# A nanobody against a Flavobacterium DUF7738 protein

A phenylalanine on the target, ringed by side chains from the binder, is the landmark of this site. The target is a DUF7738 domain-containing protein from Flavobacterium, possibly just one domain of it, and the binder is a nanobody.

Target sequence: MKKFILLLLIAFSTSFYAQENTRVEFNKNSELMINASIINNETTFTKFVEIVGGQPELIKESKNGVKTYFYSKNGLVFKTNKDKLTMIGFNYNWDGDKSFPNTTFTGVVVIGTVQLDTNTTKEFMKKNDFLTFDNLFLELFAAKSKNTVIMVGYKNDKITQLGFEFQ

Starting nanobody: QVQLVESGGGLVQAGGSLRLSCTASGYTDSIKAMAWYRQAPGKERELVAAISDDGTTNYADSVKGRFTISRDNTKNTVSLQMDSLKPEDTAVYYCNARESTGLFSDGREFWGQGTQVTVSS

Structure prediction before any mutation:
Amino acid sequence: MKKFILLLLIAFSTSFYAQENTRVEFNKNSELMINASIINNETTFTKFVEIVGGQPELIKESKNGVKTYFYSKNGLVFKTNKDKLTMIGFNYNWDGDKSFPNTTFTGVVVIGTVQLDTNTTKEFMKKNDFLTFDNLFLELFAAKSKNTVIMVGYKNDKITQLGFEFQ
Amino acid sequence: QVQLVESGGGLVQAGGSLRLSCTASGYTDSIKAMAWYRQAPGKERELVAAISDDGTTNYADSVKGRFTISRDNTKNTVSLQMDSLKPEDTAVYYCNARESTGLFSDGREFWGQGTQVTVSS
């Protein structure tokens, strides 16, 4: 009975837990990892879904074949061009930008030693000593690390969205 | 579909002032923000100042307290008042307009032809 209950809890936890505890890491070697798997401009839709452990709820396609995939319940969005990953986005404090889900990202993002949440400020992000964020436009900031652009938006000094673009 | 026309550039001595103006014309109802960028010879284009349709502004650290961006509420005209000019401010200044201020914006971005600002020592 105790073993059976533990197996049920483990099975339920792993199924439900896969999407809500997605772990995203960006390191000093400019490697983006999701659940310990490297993510880059060669990642396909099928591979991305396998890594995250679930299907997007909404898919949009533009005229030129760019596809945008929304995890509308999990604050996660990604884009492909010709089935190659170009961008990944995470919503924290939704500000009306319909390019993102309006839900908060349900997983964890760590950039170097800095773990992000809905209270992340511009000053807190400066604790990453290997990234230099430059002001691109208004409250939109970006840092370049080799072939990856890390973009961060703010409103009222709280993170709105985080994005990674592969060049 | 949107044209940006800059004016007000020229030659000025260090410590002097200039006022740049930029007017957007055409299908301008979708413009959410306007900005000034500059590019000195041999350098990358850099943001100088930006203003959104709700009045939010940002400035490069190098121009804070010396430059003021403003927008005419009745027209899509943006101005840059440049005071206490330094030789380091010498550049081509470009007007910019954007249909979106978002991170993954699919909105269009428009550029003017640029106006030369030269600050003599």
């Amino acid at each position: 009975m105790k073993k059976f209950i533990l197996l049920l809890l483990i099975a339920f936890s792993t199924s439900f837990y896969a999407q809500e505890n997605t772990r995203v890491e960006f390191n000093k070697n400019s490697e983006l990892m999701i659940n310990a798997s490297i993510i880059n401009n060669e990642t396909t839709f099928t591979k991305f879904v396998e890594i995250v452990g679930g299907q997007p709820e909404l898919i949009k396609e533009s005229k030129n074949g760019v596809k945008t995939y929304f995890y509308s319940k999990n604050g996660l969005v990604f884009k492909t061009n010709k089935d190659k990953l170009t961008m990944i986005g995470f919503n924290y404090n939704w500000d009306g930008d319909k390019s993102f889900p309006n839900t908060t990202f349900t997983g964890v993002v760590v950039i170097g030693t800095v773990q992000l949440d809905t209270n992340t400020t511009k000053e807190f992000m400066k604790k990453n000593d290997f990234l230099t964020f430059d002001n691109l436009f208004l409250e939109l900031f970006a840092a370049k690390s080799k072939n990856t652009v890390i973009m961060v938006g703010y409103k009222n000094d709280k993170i709105t969205q985080l994005g990674f673009e592969f060049q | 579909q949107v044209q940006l026309v800059e004016s007000g550039g020229g030659l000025v001595q260090a410590g002097g002032s200039l006022r740049l103006s930029c007017t957007a014309s055409g299908y301008t109802d979708s413009i959410k923000a306007m900005a000034w960028y500059r590019q000195a010879p041999g350098k990358e284009r850099e943001l100088v100042a930006a203003i959104s349709d709700d009045g939010t502004t940002n400035y490069a650290d190098s121009v804070k307290g010396r430059f003021t961006i403003s927008r005419d509420n009745t027209k899509n005209t943006v101005s840059l008042q440049m005071d206490s000019l330094k030789p380091e401010d010498t550049a081509v200044y470009y007007c910019n307009a954007r249909e979106s201020t978002g991170l993954f914006s699919d909105g269009r971005e428009f550029w003017g032809q640029g106006t030369q600002v030269t600050v003599s020592s």

Residues are numbered sequentially along each chain, not by an antibody scheme. All structures and outcomes here come from computation and have not been checked by experiment.

The landmark is target F137. The nanobody surrounds it with A33 and A35 of CDR1, A50 of CDR2, and R98 and T101 of CDR3, while framework Y37 hydrogen-bonds to the backbone of target L136. Further along CDR3, L103 and F104 lie on a largely nonpolar strand surface, and D106 forms a salt bridge with target K79. Every substitution is in the nanobody, and each mutant is made from and compared with the running best, initially the starting design.

## The F137 region and the tip of CDR3

S52E/T101Q is predicted to bind far more weakly. Originally, S52 in CDR2 grazes target L138, and T101 packs against F137 and L138. The mutant cannot be placed reliably on the target, so its contacts are unknown and neither substitution can be singled out.

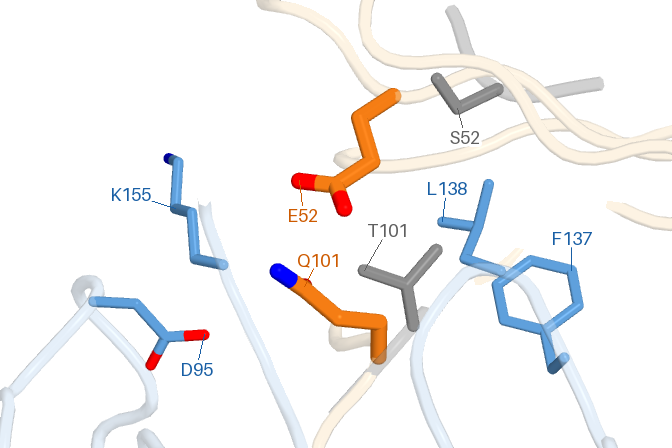
S52E/T101Q near target F137 and L138, with old side chains in gray, new ones in orange and target residues in blue. The close-ups each come from a single predicted structure, whose polar contacts are dashed; the text goes by what most predictions agree on, which may be fewer bonds.

L103T is a poorer predicted binder. Leucine reaches target F100, L140, M151, V152 and Q161, whereas threonine keeps only L140 and M151. The shorter, more polar side chain probably leaves this greasy patch underfilled.

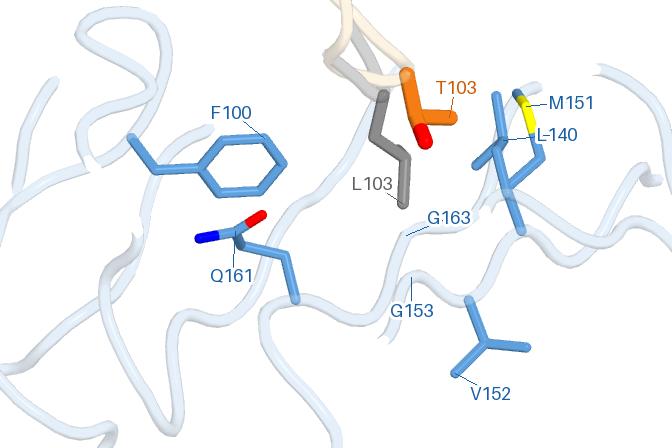
L103T among target F100, L140, M151, V152 and Q161.

R98T leaves predicted affinity about unchanged. Threonine packs on target F137 as arginine does, although the Y37 hydrogen bond and the T101 contact with F137 disappear. A positive charge seems unnecessary here, and the starting design stays the running best.

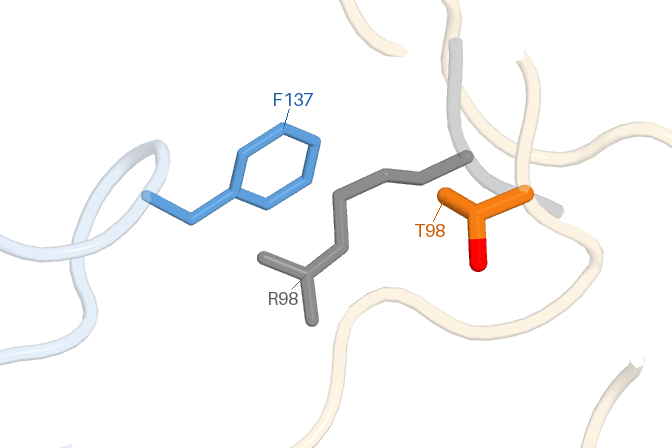
R98T beside target F137.

With S52K/L103M, predicted affinity increases, and the pair is carried forward. K52 packs on target L138, which serine only brushes. M103 keeps the leucine's partners and adds target L162. Both longer side chains plausibly cover more nonpolar surface, but their contributions cannot be separated.

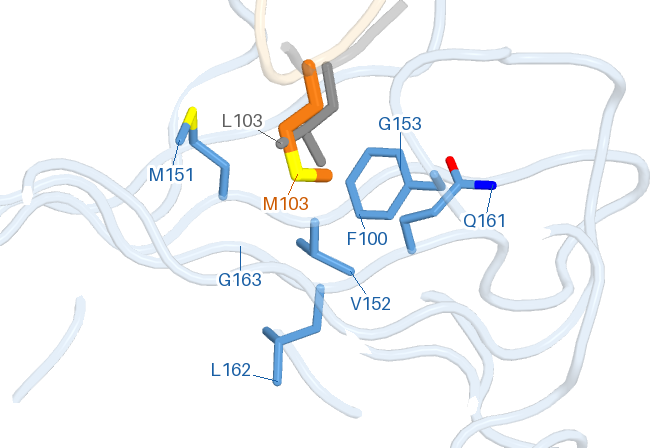
L103M against target F100, M151, Q161 and L162.

## CDR2 and the rim of the F137 pocket

N58H/R98N scores far below the running best. In CDR2, N58 at this stage simply packs on target L138, while histidine adds hydrogen bonds to N135, E139 and the L138 backbone. However, N98 has no lasting contact with the target, and framework L47, which touches F137 in the running best, loses that contact. The new polar bonds apparently do not make up for a less enclosed ring.

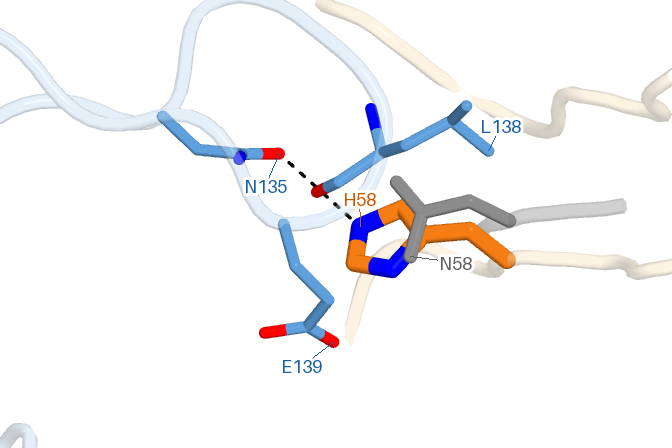
N58H near target N135, L138 and E139.

R98N alone is predicted to bind more weakly. Asparagine hardly reaches target F137, and its amide is probably a poorer wall for the ring than arginine's aliphatic stem or threonine's methyl. The loss is smaller than with N58H/R98N, suggesting that H58 adds a cost of its own there.

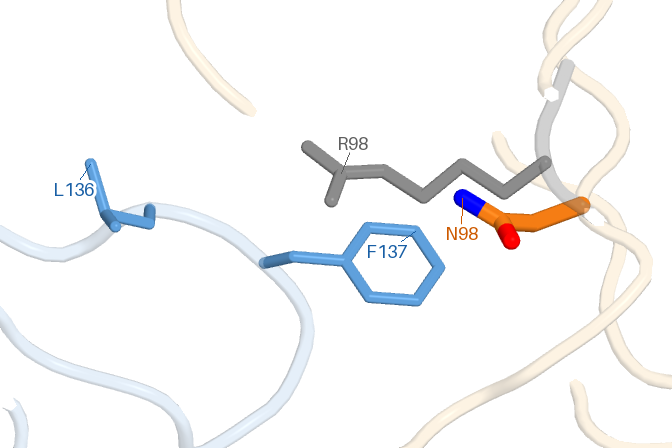
R98N near target L136 and F137.

A50H decreases predicted affinity. Alanine touches both target F137 and L138, but histidine touches only L138. L47 also loses F137 and N58 loses L138, although hydrogen bonds appear from N58 to target E139 and from the CDR3 backbone to target D97 and K79. The larger side chain seems to disturb a close fit.

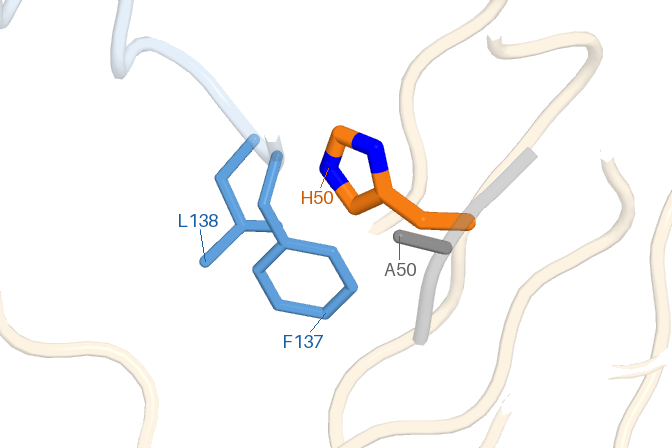
A50H beside target F137 and L138.

A50M also scores below the running best. Methionine keeps both of alanine's contacts, and the F104 backbone gains a hydrogen bond to target K79, but A33 and A35 lose F137. Since polar and nonpolar replacements both cost something, size is the likely problem at position 50.

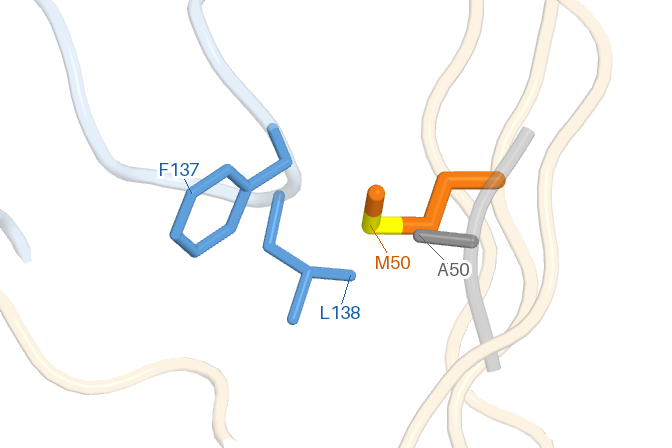
A50M against target F137 and L138.

K52Y is a much poorer predicted binder. Tyrosine packs on target L138 as lysine does, but L47 shifts from F137 to L138, A35 loses F137, and Y37 loses its bond to the target backbone. The bond from F104 to K79 appears here too. The rigid ring may push the nanobody out of register around F137.

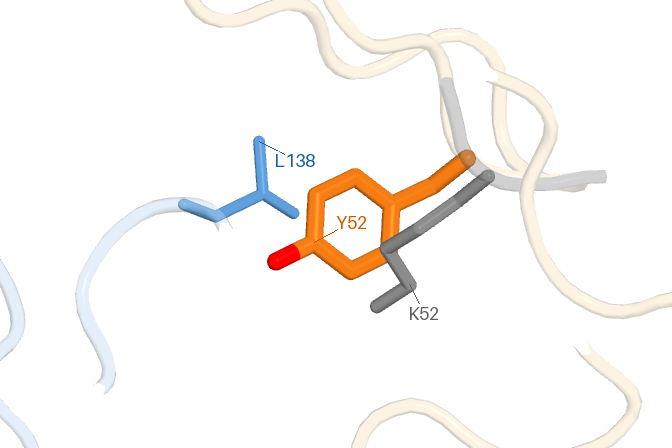
K52Y beside target L138.

## Charged residues around CDR3 and CDR2

D106V is predicted to bind more weakly. In this running best, aspartate makes only glancing contact with target K79, and so does valine. The contacts do not explain the loss, though an acid can attract lysine without touching it closely.

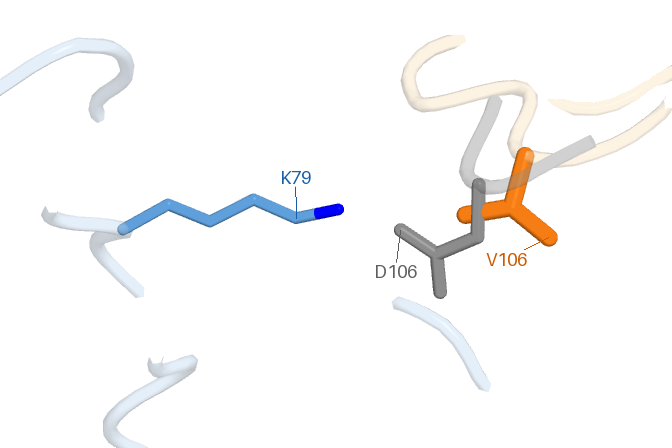
D106V near target K79.

G102E is a better predicted binder and becomes the running best. Glycine in CDR3 scarcely touches target D97, whereas glutamate packs against it, despite their like charges. The backbones of M103 and F104 gain hydrogen bonds to target D97 and K79 respectively, while M103 loses L162. Replacing a flexible glycine may steady the loop enough to outweigh the repulsion.

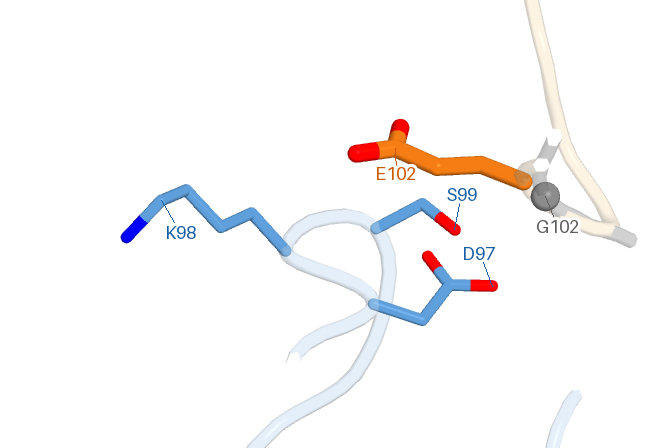
G102E beside target D97, K98 and S99.

With N58D, predicted affinity decreases sharply. Aspartate packs on target L138 just as asparagine does, yet T101 loses L138 and M103 loses its bond to D97. The salt bridge from D106 to target K79, present again in the running best, also breaks. Because the side chain hardly changes shape, a negative charge near target E139 is the likely cause.

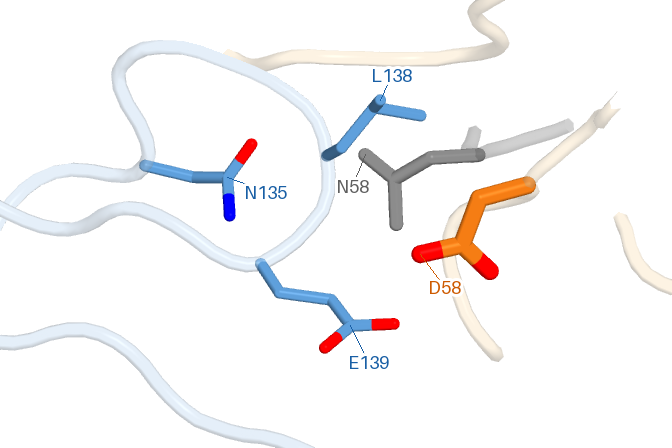
N58D near target N135, L138 and E139.

## CDR3 and the strand surface

T101Y/F104W scores below the running best. Y101 retains threonine's contacts with target F137 and L138. F104 lies against target V77, M87, I88, G89, F100, M151 and G163; tryptophan adds packing on K79 but loses M151, and its backbone bond moves from K79 to S99. The D106 salt bridge goes, while N58 gains a bond to target N135. Either larger ring could be straining the fit.

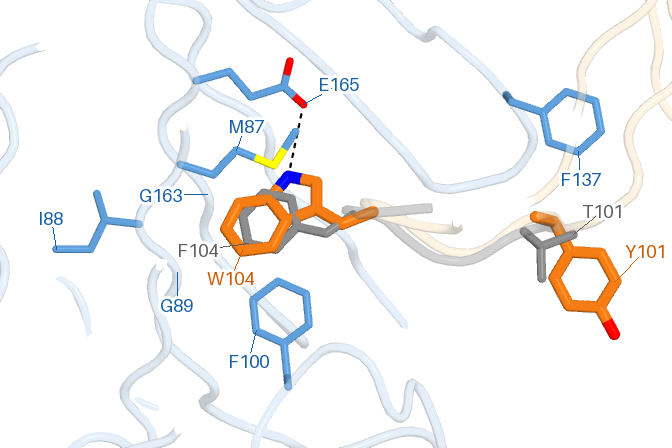
T101Y/F104W with target M87, G89, F100, F137 and G163.

F104I is predicted to bind more weakly. Isoleucine touches only target K79, M87 and F100, and the backbone hydrogen bond is gone. Target G89 and G163 have no side chains, so they probably leave a flat floor that a phenyl ring covers better than a branched chain does.

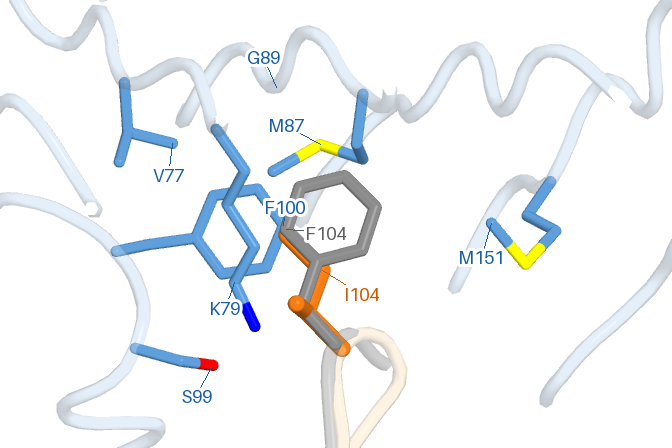
F104I near target K79, M87, G89, F100 and M151.

R98W/E102Y is a far poorer predicted binder. W98 still packs on target F137, and Y102 touches target G96 and D97 without glutamate's charge conflict. Elsewhere, L47 loses F137 and F104 loses V77. Added bulk may unsettle both patches, but these modest changes hardly account for so large a drop, and neither substitution is isolated.

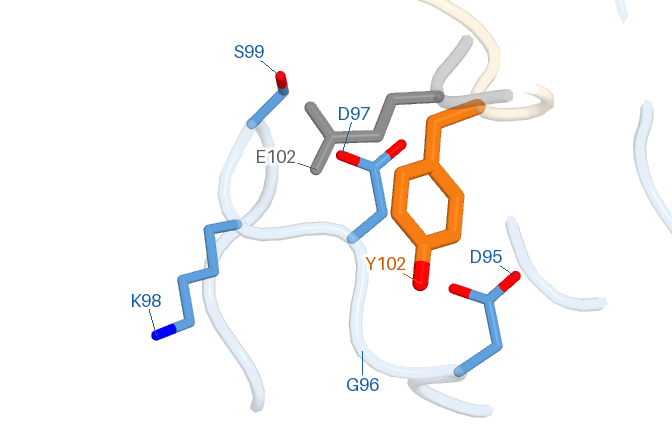
E102Y beside target G96, D97 and K98.

## CDR2 beside L138

T57N/N58S increases predicted affinity and is carried forward. T57 has no stable contact with the target, while N57 just brushes L138. S58 packs on L138 as asparagine does. A small, neutral side chain may sit more easily at this edge, but the contacts reveal little, and the gain belongs to the pair.

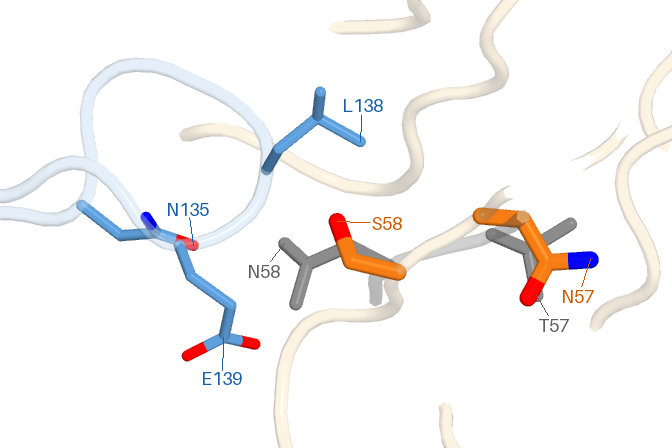
T57N/N58S near target N135, L138 and E139.

## What the target wants

The overall best design carries S52K/T57N/N58S/G102E/L103M. It is predicted to bind far more tightly than the starting nanobody, and its interface is modelled with confidence.

Final nanobody: QVQLVESGGGLVQAGGSLRLSCTASGYTDSIKAMAWYRQAPGKERELVAAIKDDGTNSYADSVKGRFTISRDNTKNTVSLQMDSLKPEDTAVYYCNARESTEMFSDGREFWGQGTQVTVSS

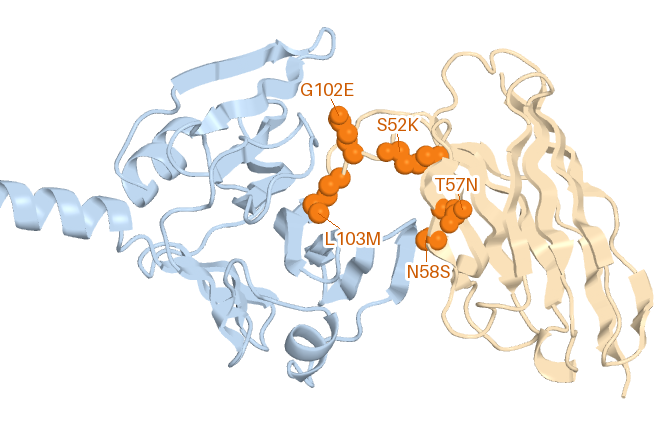
The whole final complex, with the target in pale blue, the nanobody in pale orange and side chains that differ from the start as orange spheres.

The predictions favor a snug pocket for target F137, lined by the nanobody's A33, A35, L47, A50, R98 and T101, with Y37 bonded to the target backbone nearby. Position 50 is best kept small, and position 98 accepts arginine or threonine more readily than asparagine. Beside target L138, the favored design has a flexible lysine at 52 and a small, neutral serine at 58, accompanied by N57.

On the strand surface, the predictions favor a long nonpolar side chain at 103 and phenylalanine at 104. Glutamate is preferred to glycine at 102, and aspartate to valine at 106. They argue against bulk at 50, tyrosine at 52, an acid at 58, a short polar residue at 103, and trading packing around F137 for extra hydrogen bonds.